# Nanobody replacements at a cellobiose-specific IIA component

## The starting interface

The target was the cellobiose-specific IIA component of a phosphotransferase system from Anaerolineae. All structures and binding effects here were computed and would need experimental confirmation.

Target sequence: MEKTTHFNMVEIATNVIVFAGNARNLIMKALNAAYDEDFETAREYMDQAENELRAAHRTQTEVIQSEARGEKLEISLLMNHAQDTLMAAMTELNLAKQLVRMIQKFGGKQD

Starting nanobody, numbered sequentially along the chain: EVQLVESGGGLVQAGGSLRLSCVASGITISDDILAWYRQPPGNERDWVATIIGSIKAYADSVKGRFTVSRDNAKNTLYLQMNSLEPEDTATYYCWDSRSNIWGQGTLVTVSS

This is the structural model for those sequences.
């Protein structure tokens, strides 16, 4: 089966940056919800953020496997930016998960 | 206030052309990585084109028919769409990498 094997490095890198940016926005929304002690909403945003990062990670894996030889400097810088953005978003997700757990343990209200 | 505003969408018959504009305000986009995405009705947002420096790249489905460009003096990103097909029907969004913001979108409807 011949699927498109067109390795559009710009498409992949652009999508990674977009997915990671979406995740970062959702993480901030989750922290805001947790700050307001709405932990159900915070959980929902955190799950959405994780899904965005999973999509970004799958997309970046495609780039690594594509052997993007002979690319122009602008494309290489785009790929570096995409990787940096993804790593930052993944770090923010992991840290935000810990912050929510801390808020739940020390700041949550009683029913 | 930082905004991206798309315009130029509308109803067009298959084979026709449209030129979309995305005007930035509150930021200068001249050195940014910029992209167009589209969201067909009931579907996810799909990549259309990216411009970075001198490089322009396109989705296979639009290559040869669409051209991305920018006018730094007008702080504007463009998408020239030629030979439009019904499958091009979608809301078109511009995206700026530095601010990580999207425009509100402009609807393009291509009738057969």
């Amino acid at each position: 089966m011949e699927k498109t094997t067109h390795f559009n490095m710009v498409e992949i890198a652009t999508n990674v940056i977009v997915f990671a940016g979406n995740a970062r926005n959702l993480i901030m929304k989750a922290l805001n919800a947790a700050y307001d002690e709405d932990f159900e909403t915070a959980r929902e945003y955190m799950d959405q953020a994780e899904n965005e990062l999973r999509a970004a990670h799958r997309t970046q894996t495609e780039v690594i496997q594509s052997e993007a030889r002979g690319e122009k400097l602008e494309i290489s810088l785009l790929m570096n930016h995409a990787q940096d953005t993804l790593m930052a978003a993944m770090t923010e997700l992991n840290l935000a998960k810990q912050l929510v757990r801390m808020i739940q343990k020390f700041g949550g209200k009683q029913d | 206030e930082v905004q991206l505003v798309e315009s130029g969408g509308g109803l067009v018959q298959a084979g026709g052309s449209l030129r979309l504009s995305c005007v930035a305000s509150g930021i200068t986009i001249s050195d940014d990585i910029l992209a167009w995405y589209r969201q067909p009705p009931g579907n996810e947002r799909d990549w259309v084109a990216t411009i970075i420096g001198s490089i322009k790249a396109y989705a296979d489905s639009v290559k040869g028919r669409f051209t991305v460009s920018r006018d730094n003096a007008k702080n504007t990103l463009y998408l020239q769409m030629n030979s439009l097909e019904p499958e091009d029907t979608a809301t078109y969004y511009c995206w700026d990498s530095r601010s990580n913001i999207w425009g509100q979108g402009t609807l393009v409807t291509v009738s057969s």

The binder lay against a largely helical surface. Its framework residues Tyr37, Trp47 and Trp102 covered parts of the target between Asn8 and Val18. Ile33 in CDR1 reached target Leu78, CDR2 touched target Asn8, Val10, Thr14 and the region from Lys72 to Leu78, and CDR3 rested on target Thr14, Ile17, Val18 and Gly21.

## The loops along the helices

The first step combined I52T, A57G and N100H, where the old residues touched target Leu78, Val10 and Gly21, respectively. Given these replacements, the model expected improved binding, and all were carried forward. His100 kept Gly21 and added a backbone hydrogen bond to target Asn25, while binder Ile33 reached target His81. Thr52 and Gly57 made less contact than before, and no single replacement could be credited.

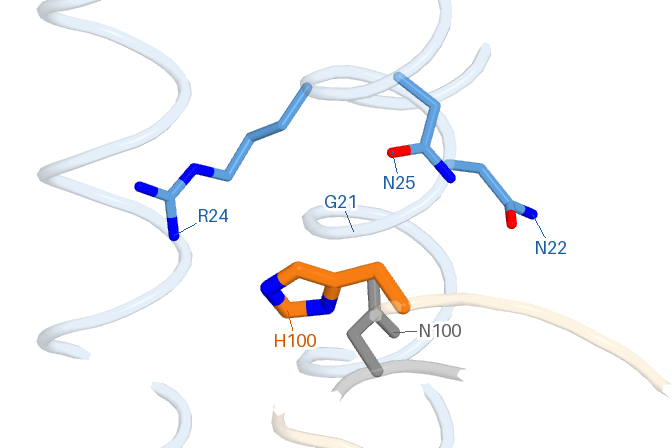
N100H near target Gly21 and Asn25, with the old side chain gray, the new one orange and target residues blue. Throughout, dashed lines are the polar contacts of just the one model drawn; the discussion ignores those that don't recur across predictions.

Next came I33V, G57L, S99G and H100R. Ile33 had contacted target Leu78 and His81, His100 had met Gly21 and Asn25, and Gly57 and Ser99 had grazed Val10 and Asn25. In this variant, the predicted association was far weaker than in the best design so far. No reliable binding arrangement emerged, leaving the cause unresolved.

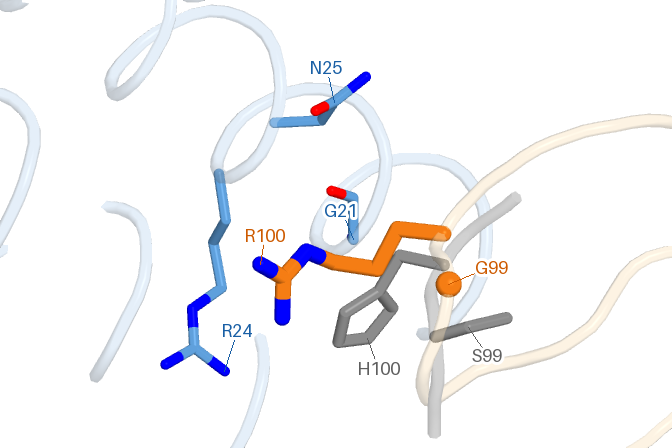
H100R and S99G near target Gly21, Arg24 and Asn25.

T50H, G57F, W95L and H100L altered Thr50, which hydrogen-bonded to target Thr14, and residues facing target Val10, Ile17, Val18 and Gly21. Relative to the best design so far, they made a much poorer predicted binder. Its placement was uncertain, though larger side chains at 50 and 57 may have crowded Val10.

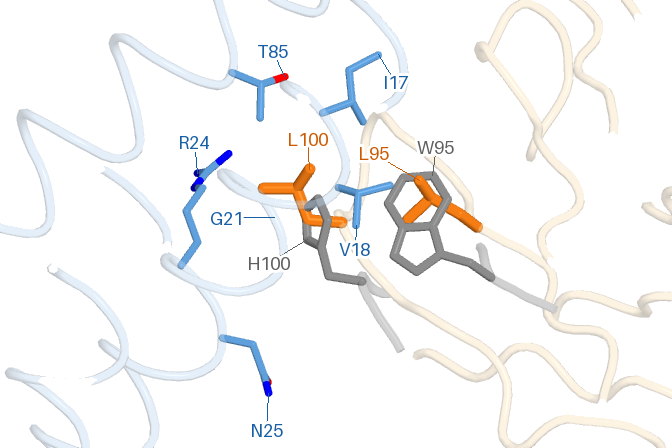
H100L and W95L near target Ile17, Val18 and Gly21.

A35P and S97D changed an alanine that skimmed target Thr14 and a serine without a stable contact. The pair was predicted to enhance affinity and was retained. Pro35 settled against Thr14, and Asp97 hydrogen-bonded to target His81. Binder Trp95 gained target Gly21, and His100 exchanged its Asn25 bond for packing on target Arg24. A fuller fit and a new polar anchor plausibly both helped.

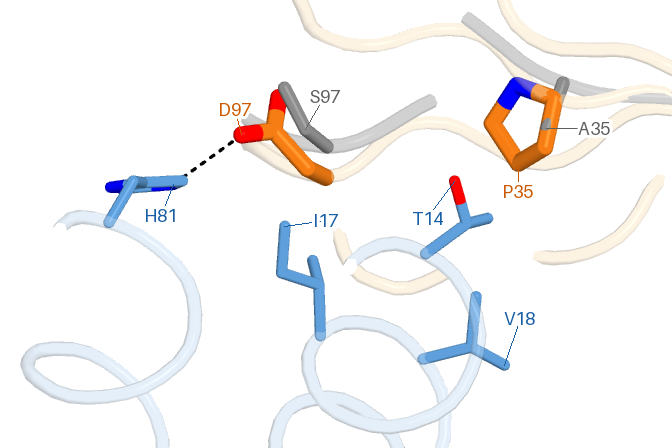
A35P and S97D near target Thr14 and His81.

## CDR3 and its neighbors

W95I and H100R replaced the rings lying on target Ile17, Val18, Gly21 and Arg24. Versus the best design so far, the variant was predicted to bind worse. Ile95 held no lasting contact. Arg100 hydrogen-bonded to target Asn25 but brought positive charge near Arg24, so lost packing and repulsion were both possible causes.

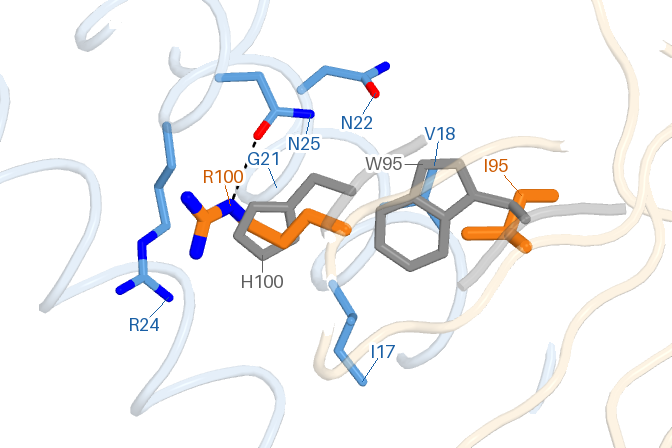
H100R and W95I near target Val18, Arg24 and Asn25.

G57N, D97F and H100N affected a slight contact with target Val10, the bond to His81, and packing on Gly21 and Arg24. The model expected greatly diminished binding and could not place the binder with confidence. Phenylalanine could not supply aspartate's hydrogen bond, which may have contributed.

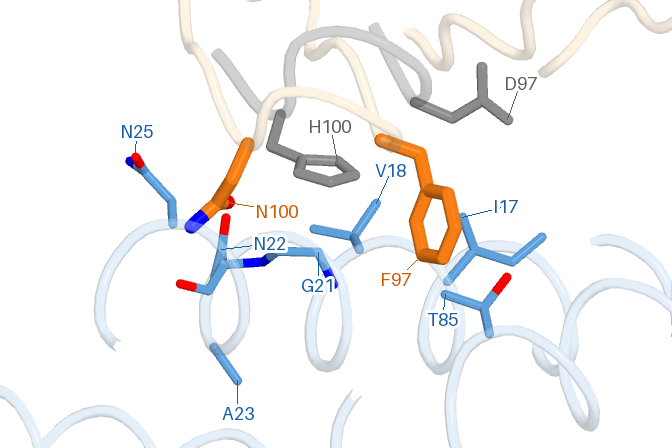
D97F and H100N, laid onto the earlier design's pose, near target Ile17 and Gly21.

I33L, Y58R and H100I changed residues touching target Leu78 and His81, Asn8, and Gly21 and Arg24, respectively. The predicted association was about as strong as in the best design so far, which stayed in place. Leu33 made only light contacts, whereas Ile100 retained Gly21 and Arg24 and added target Asn25. Arg58 preserved the Asn8 bond, which used the binder's backbone.

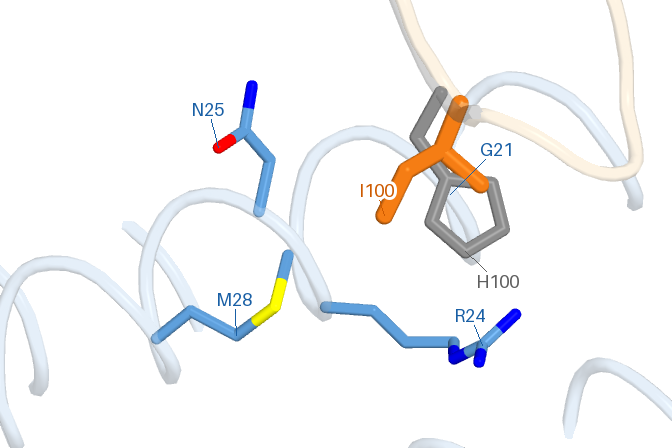
H100I near target Gly21, Arg24 and Asn25.

W95L and H100Y revisited the residues covering target Ile17, Val18, Gly21 and Arg24. They yielded a poorer predicted binder. Leu95 kept only Val18, while Tyr100 packed against Ile17 and Gly21 and formed a backbone bond to target Asn25. Tyrosine apparently could not compensate for the missing indole.

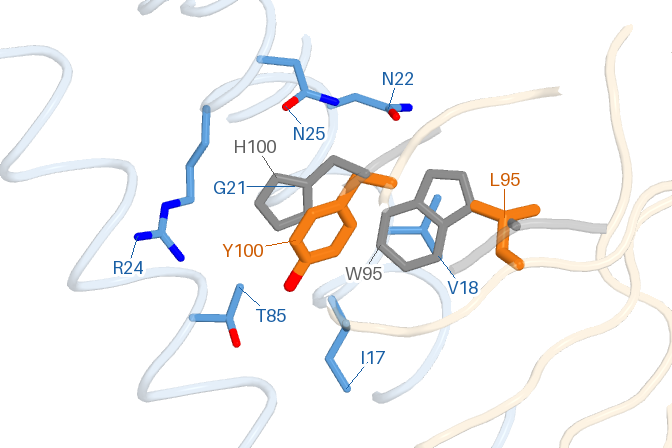
H100Y and W95L near target Ile17, Val18 and Gly21.

P35T, I55L and W95F involved Pro35 on target Thr14, Ile55 brushing Val10, and Trp95 spanning Ile17, Val18 and Gly21. Together they reduced computed affinity. Thr35 maintained its contact and Leu55 remained peripheral, but Phe95 reached only Val18, and binder Trp102 lost a hydrogen bond to target Asn22. Even an aromatic substitute seemed too small at 95.

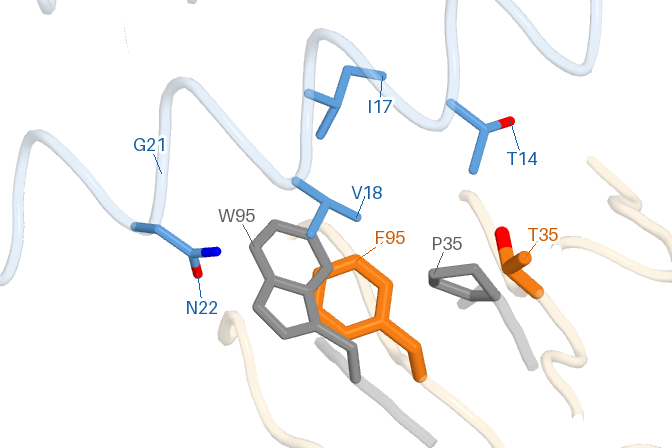
W95F and P35T near target Thr14 and Val18.

Y58F and D97I changed the residues hydrogen-bonded to target Asn8 and His81. This variant was modelled as binding worse than the best design so far. Phe58 kept the backbone bond, while Ile97 left His81 for target Ile17. The greasy contact was probably a poor trade for the polar one.

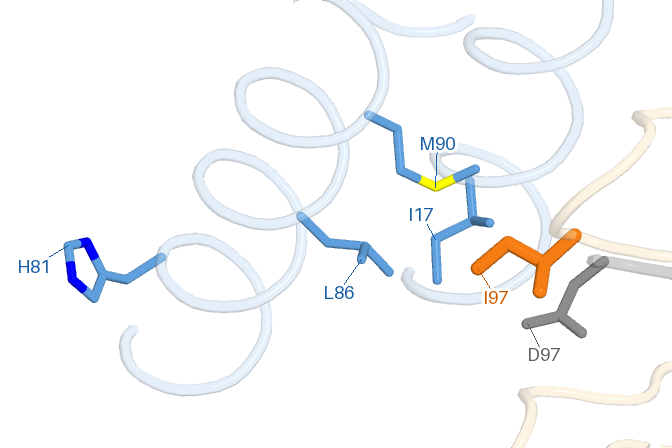
D97I near target Ile17 and His81.

## CDR2 and the Lys72 to Leu78 edge

D32N and I55E replaced an aspartate with no persistent contact and an isoleucine grazing target Val10. The model expected improved binding, and both entered the best design so far. Glu55 formed a salt bridge with target Lys72, packed on Ile75 and made a backbone bond to Glu74, despite their like charges. Binder Ser54 also bonded to Glu74. These contacts offered a likely explanation, although Asn32, still uninvolved, was not tested separately.

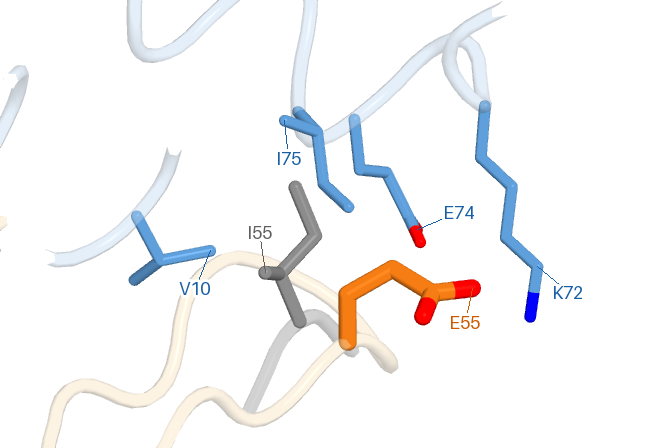
I55E near target Lys72, Glu74 and Ile75.

L34A, G53R, S54D and R98D followed. Ser54 had hydrogen-bonded to target Glu74 and Gly53 had skimmed it, while Leu34 and Arg98 had no regular partner. The predicted association was stronger, so the set was adopted. Asp54 only brushed target Leu77, the other new residues made no consistent contact, and binder Glu55 lost its salt bridge. Binder Ile33 gained target Thr14 and Ile17, suggesting a shift in seating, but the contacts explained the gain poorly.

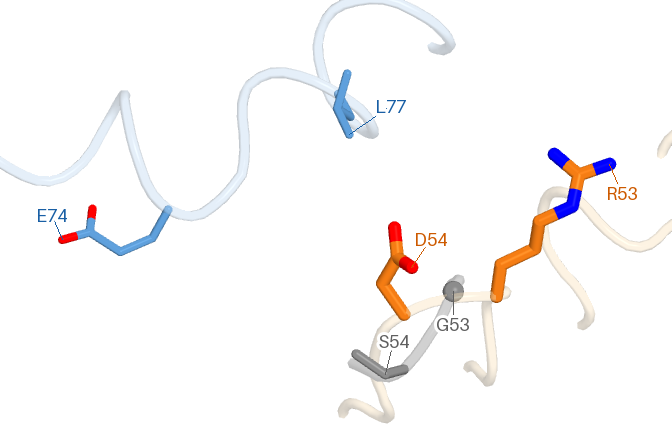
S54D and G53R near target Glu74 and Leu77.

## The face around Thr14 and Ile17

W95L, D97L, H100Q and I101D altered CDR3 where it met target Ile17, Val18, Gly21, Asn22, Arg24 and His81 and, lightly, Asn25. The result was a much poorer predicted binder. Leu95 scarcely reached Val18, Leu97 moved to target Thr14 and Ile17, and Asp101 had no partner. Gln100 bonded to the Ile17 backbone, but this evidently did not offset the lost packing and the bonds to Asn22 and His81.

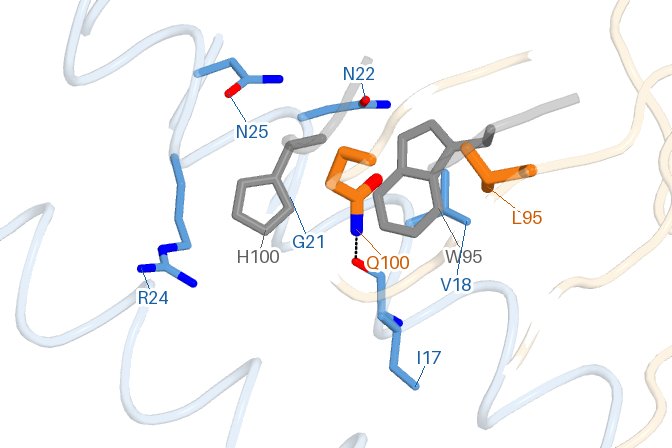
H100Q and W95L near target Ile17, Val18 and Gly21.

P35M and G57S enlarged residues beside target Thr14 and Val10. The pair sharply reduced predicted affinity. Met35 extended across Thr14, Ile17 and Val18, and Ser57 pressed on Val10, but binder Ile33 lost Thr14 and Ile17, and Trp47 lost target Asn8. The added bulk may have displaced neighboring contacts.

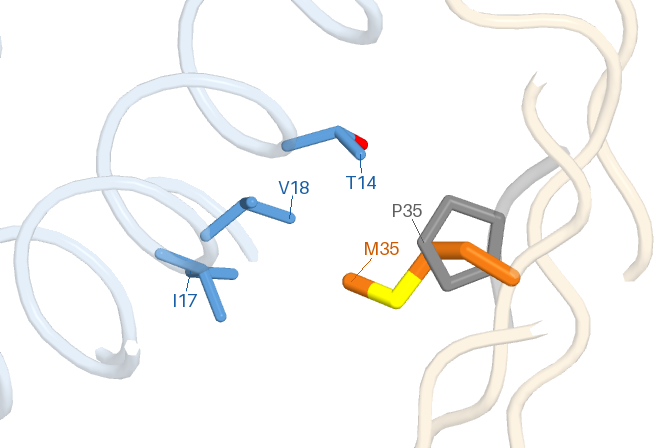
P35M near target Thr14, Ile17 and Val18.

P35A and D54E changed the proline on target Thr14 and the aspartate skimming Leu77. The variant was predicted to bind worse than the best design so far. Glu54 remained marginal, while Ala35 hardly reached Thr14. Binder Ile33 lost target Thr14 and Ile17, and Trp95 lost its Asn22 bond, suggesting that proline supported the surrounding fit.

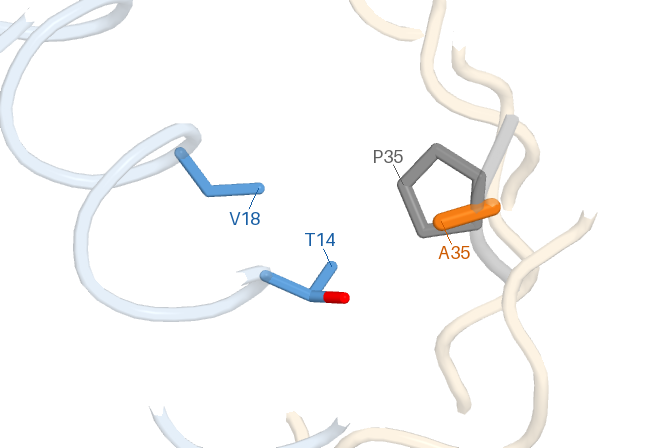
P35A near target Thr14 and Val18.

## The CDR2 flank and the CDR3 rim

D54S and A59R replaced the aspartate near target Leu77 and an alanine without a contact. The model expected essentially unaltered binding, and neither was kept. Ser54 had no stable partner and Arg59 only grazed target Asn8, consistent with peripheral positions.

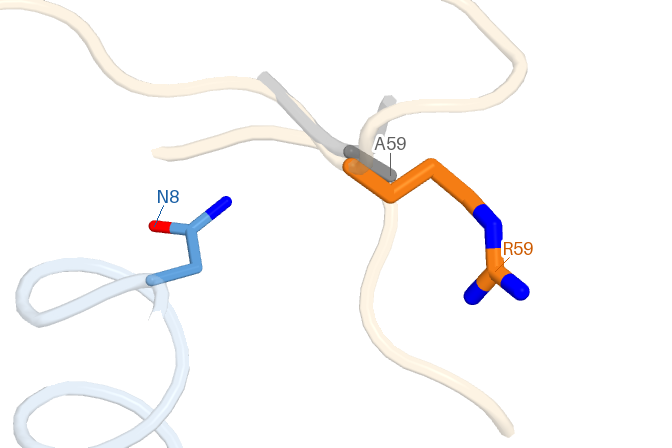
A59R near target Asn8.

T50L, E55R and H100R changed Thr50, which touched target Val10 and bonded to Thr14, Glu55, which brushed Val10 and Leu78, and His100, on Gly21 and Arg24. The predicted association was far weaker. Leu50 reached Leu78 but lacked the hydroxyl for Thr14, Arg55 contributed little, and Arg100 again approached the like charge of Arg24. The lost bond and the repulsion may both have mattered.

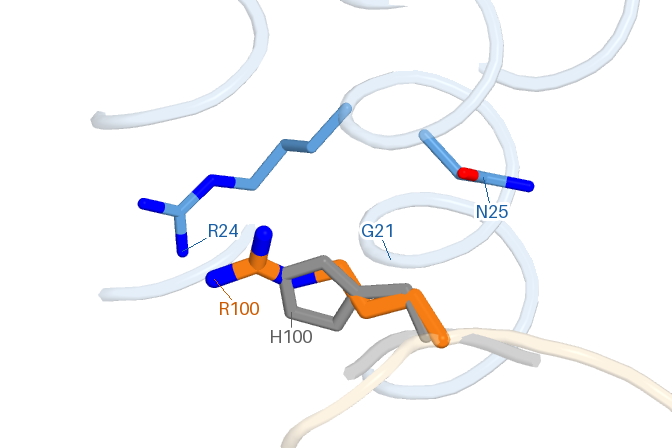
H100R near target Gly21, Arg24 and Asn25.

P35A, E55I, D97H and H100N involved contacts with target Thr14, Val10 and Leu78, His81, and Gly21 and Arg24, respectively. They produced a poorer predicted binder. His97 preserved a bond to His81, Ile55 met target Glu74, and Asn100 traded Arg24 for a backbone bond to Asn25. As in the earlier P35A variant, the binder's Ile33 packing and Trp95 hydrogen bond suffered, which implicated the loss of proline.

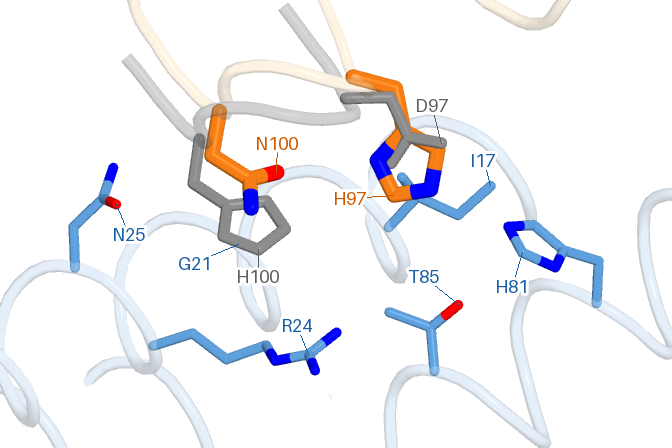
H100N and D97H near target Gly21, Asn25 and His81.

## What the target favors

The best design overall arose from the step introducing L34A, G53R, S54D and R98D. It also carried I52T, A57G, N100H, A35P, S97D, D32N and I55E, and was predicted to bind far better than the start, with a confidently modelled interface.

Final sequence: EVQLVESGGGLVQAGGSLRLSCVASGITISDNIAPWYRQPPGNERDWVATITRDEKGYADSVKGRFTVSRDNAKNTLYLQMNSLEPEDTATYYCWDDDSHIWGQGTLVTVSS

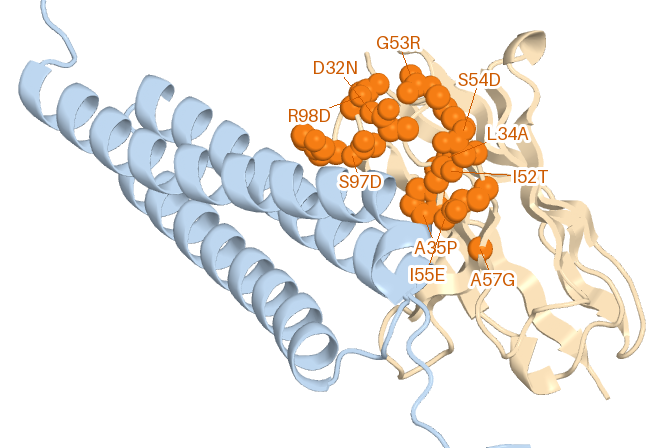
The final complex, with the target pale blue, the binder pale orange and side chains differing from the start as orange spheres.

The predictions favored broad nonpolar coverage of the target helix from Val10 to Gly21, secured by hydrogen bonds. On the binder, this meant aromatic Tyr37, Trp47 and Trp102, a full-sized Trp95, compact Pro35, and Ile33 bridging to target Leu78. The favored polar anchors were Thr50 to target Thr14, Asp97 to target His81, and the backbone at 58 to target Asn8. Histidine suited position 100, where isoleucine also appeared tolerable, and binder positions 54, 58 and 59 seemed permissive.

The predictions argued against smaller residues at 95, hydrophobic ones at 97, bulk at 35, 50 or 57, and arginine at 100 beside target Arg24. Because replacements were always tested in groups, these preferences remain inferences.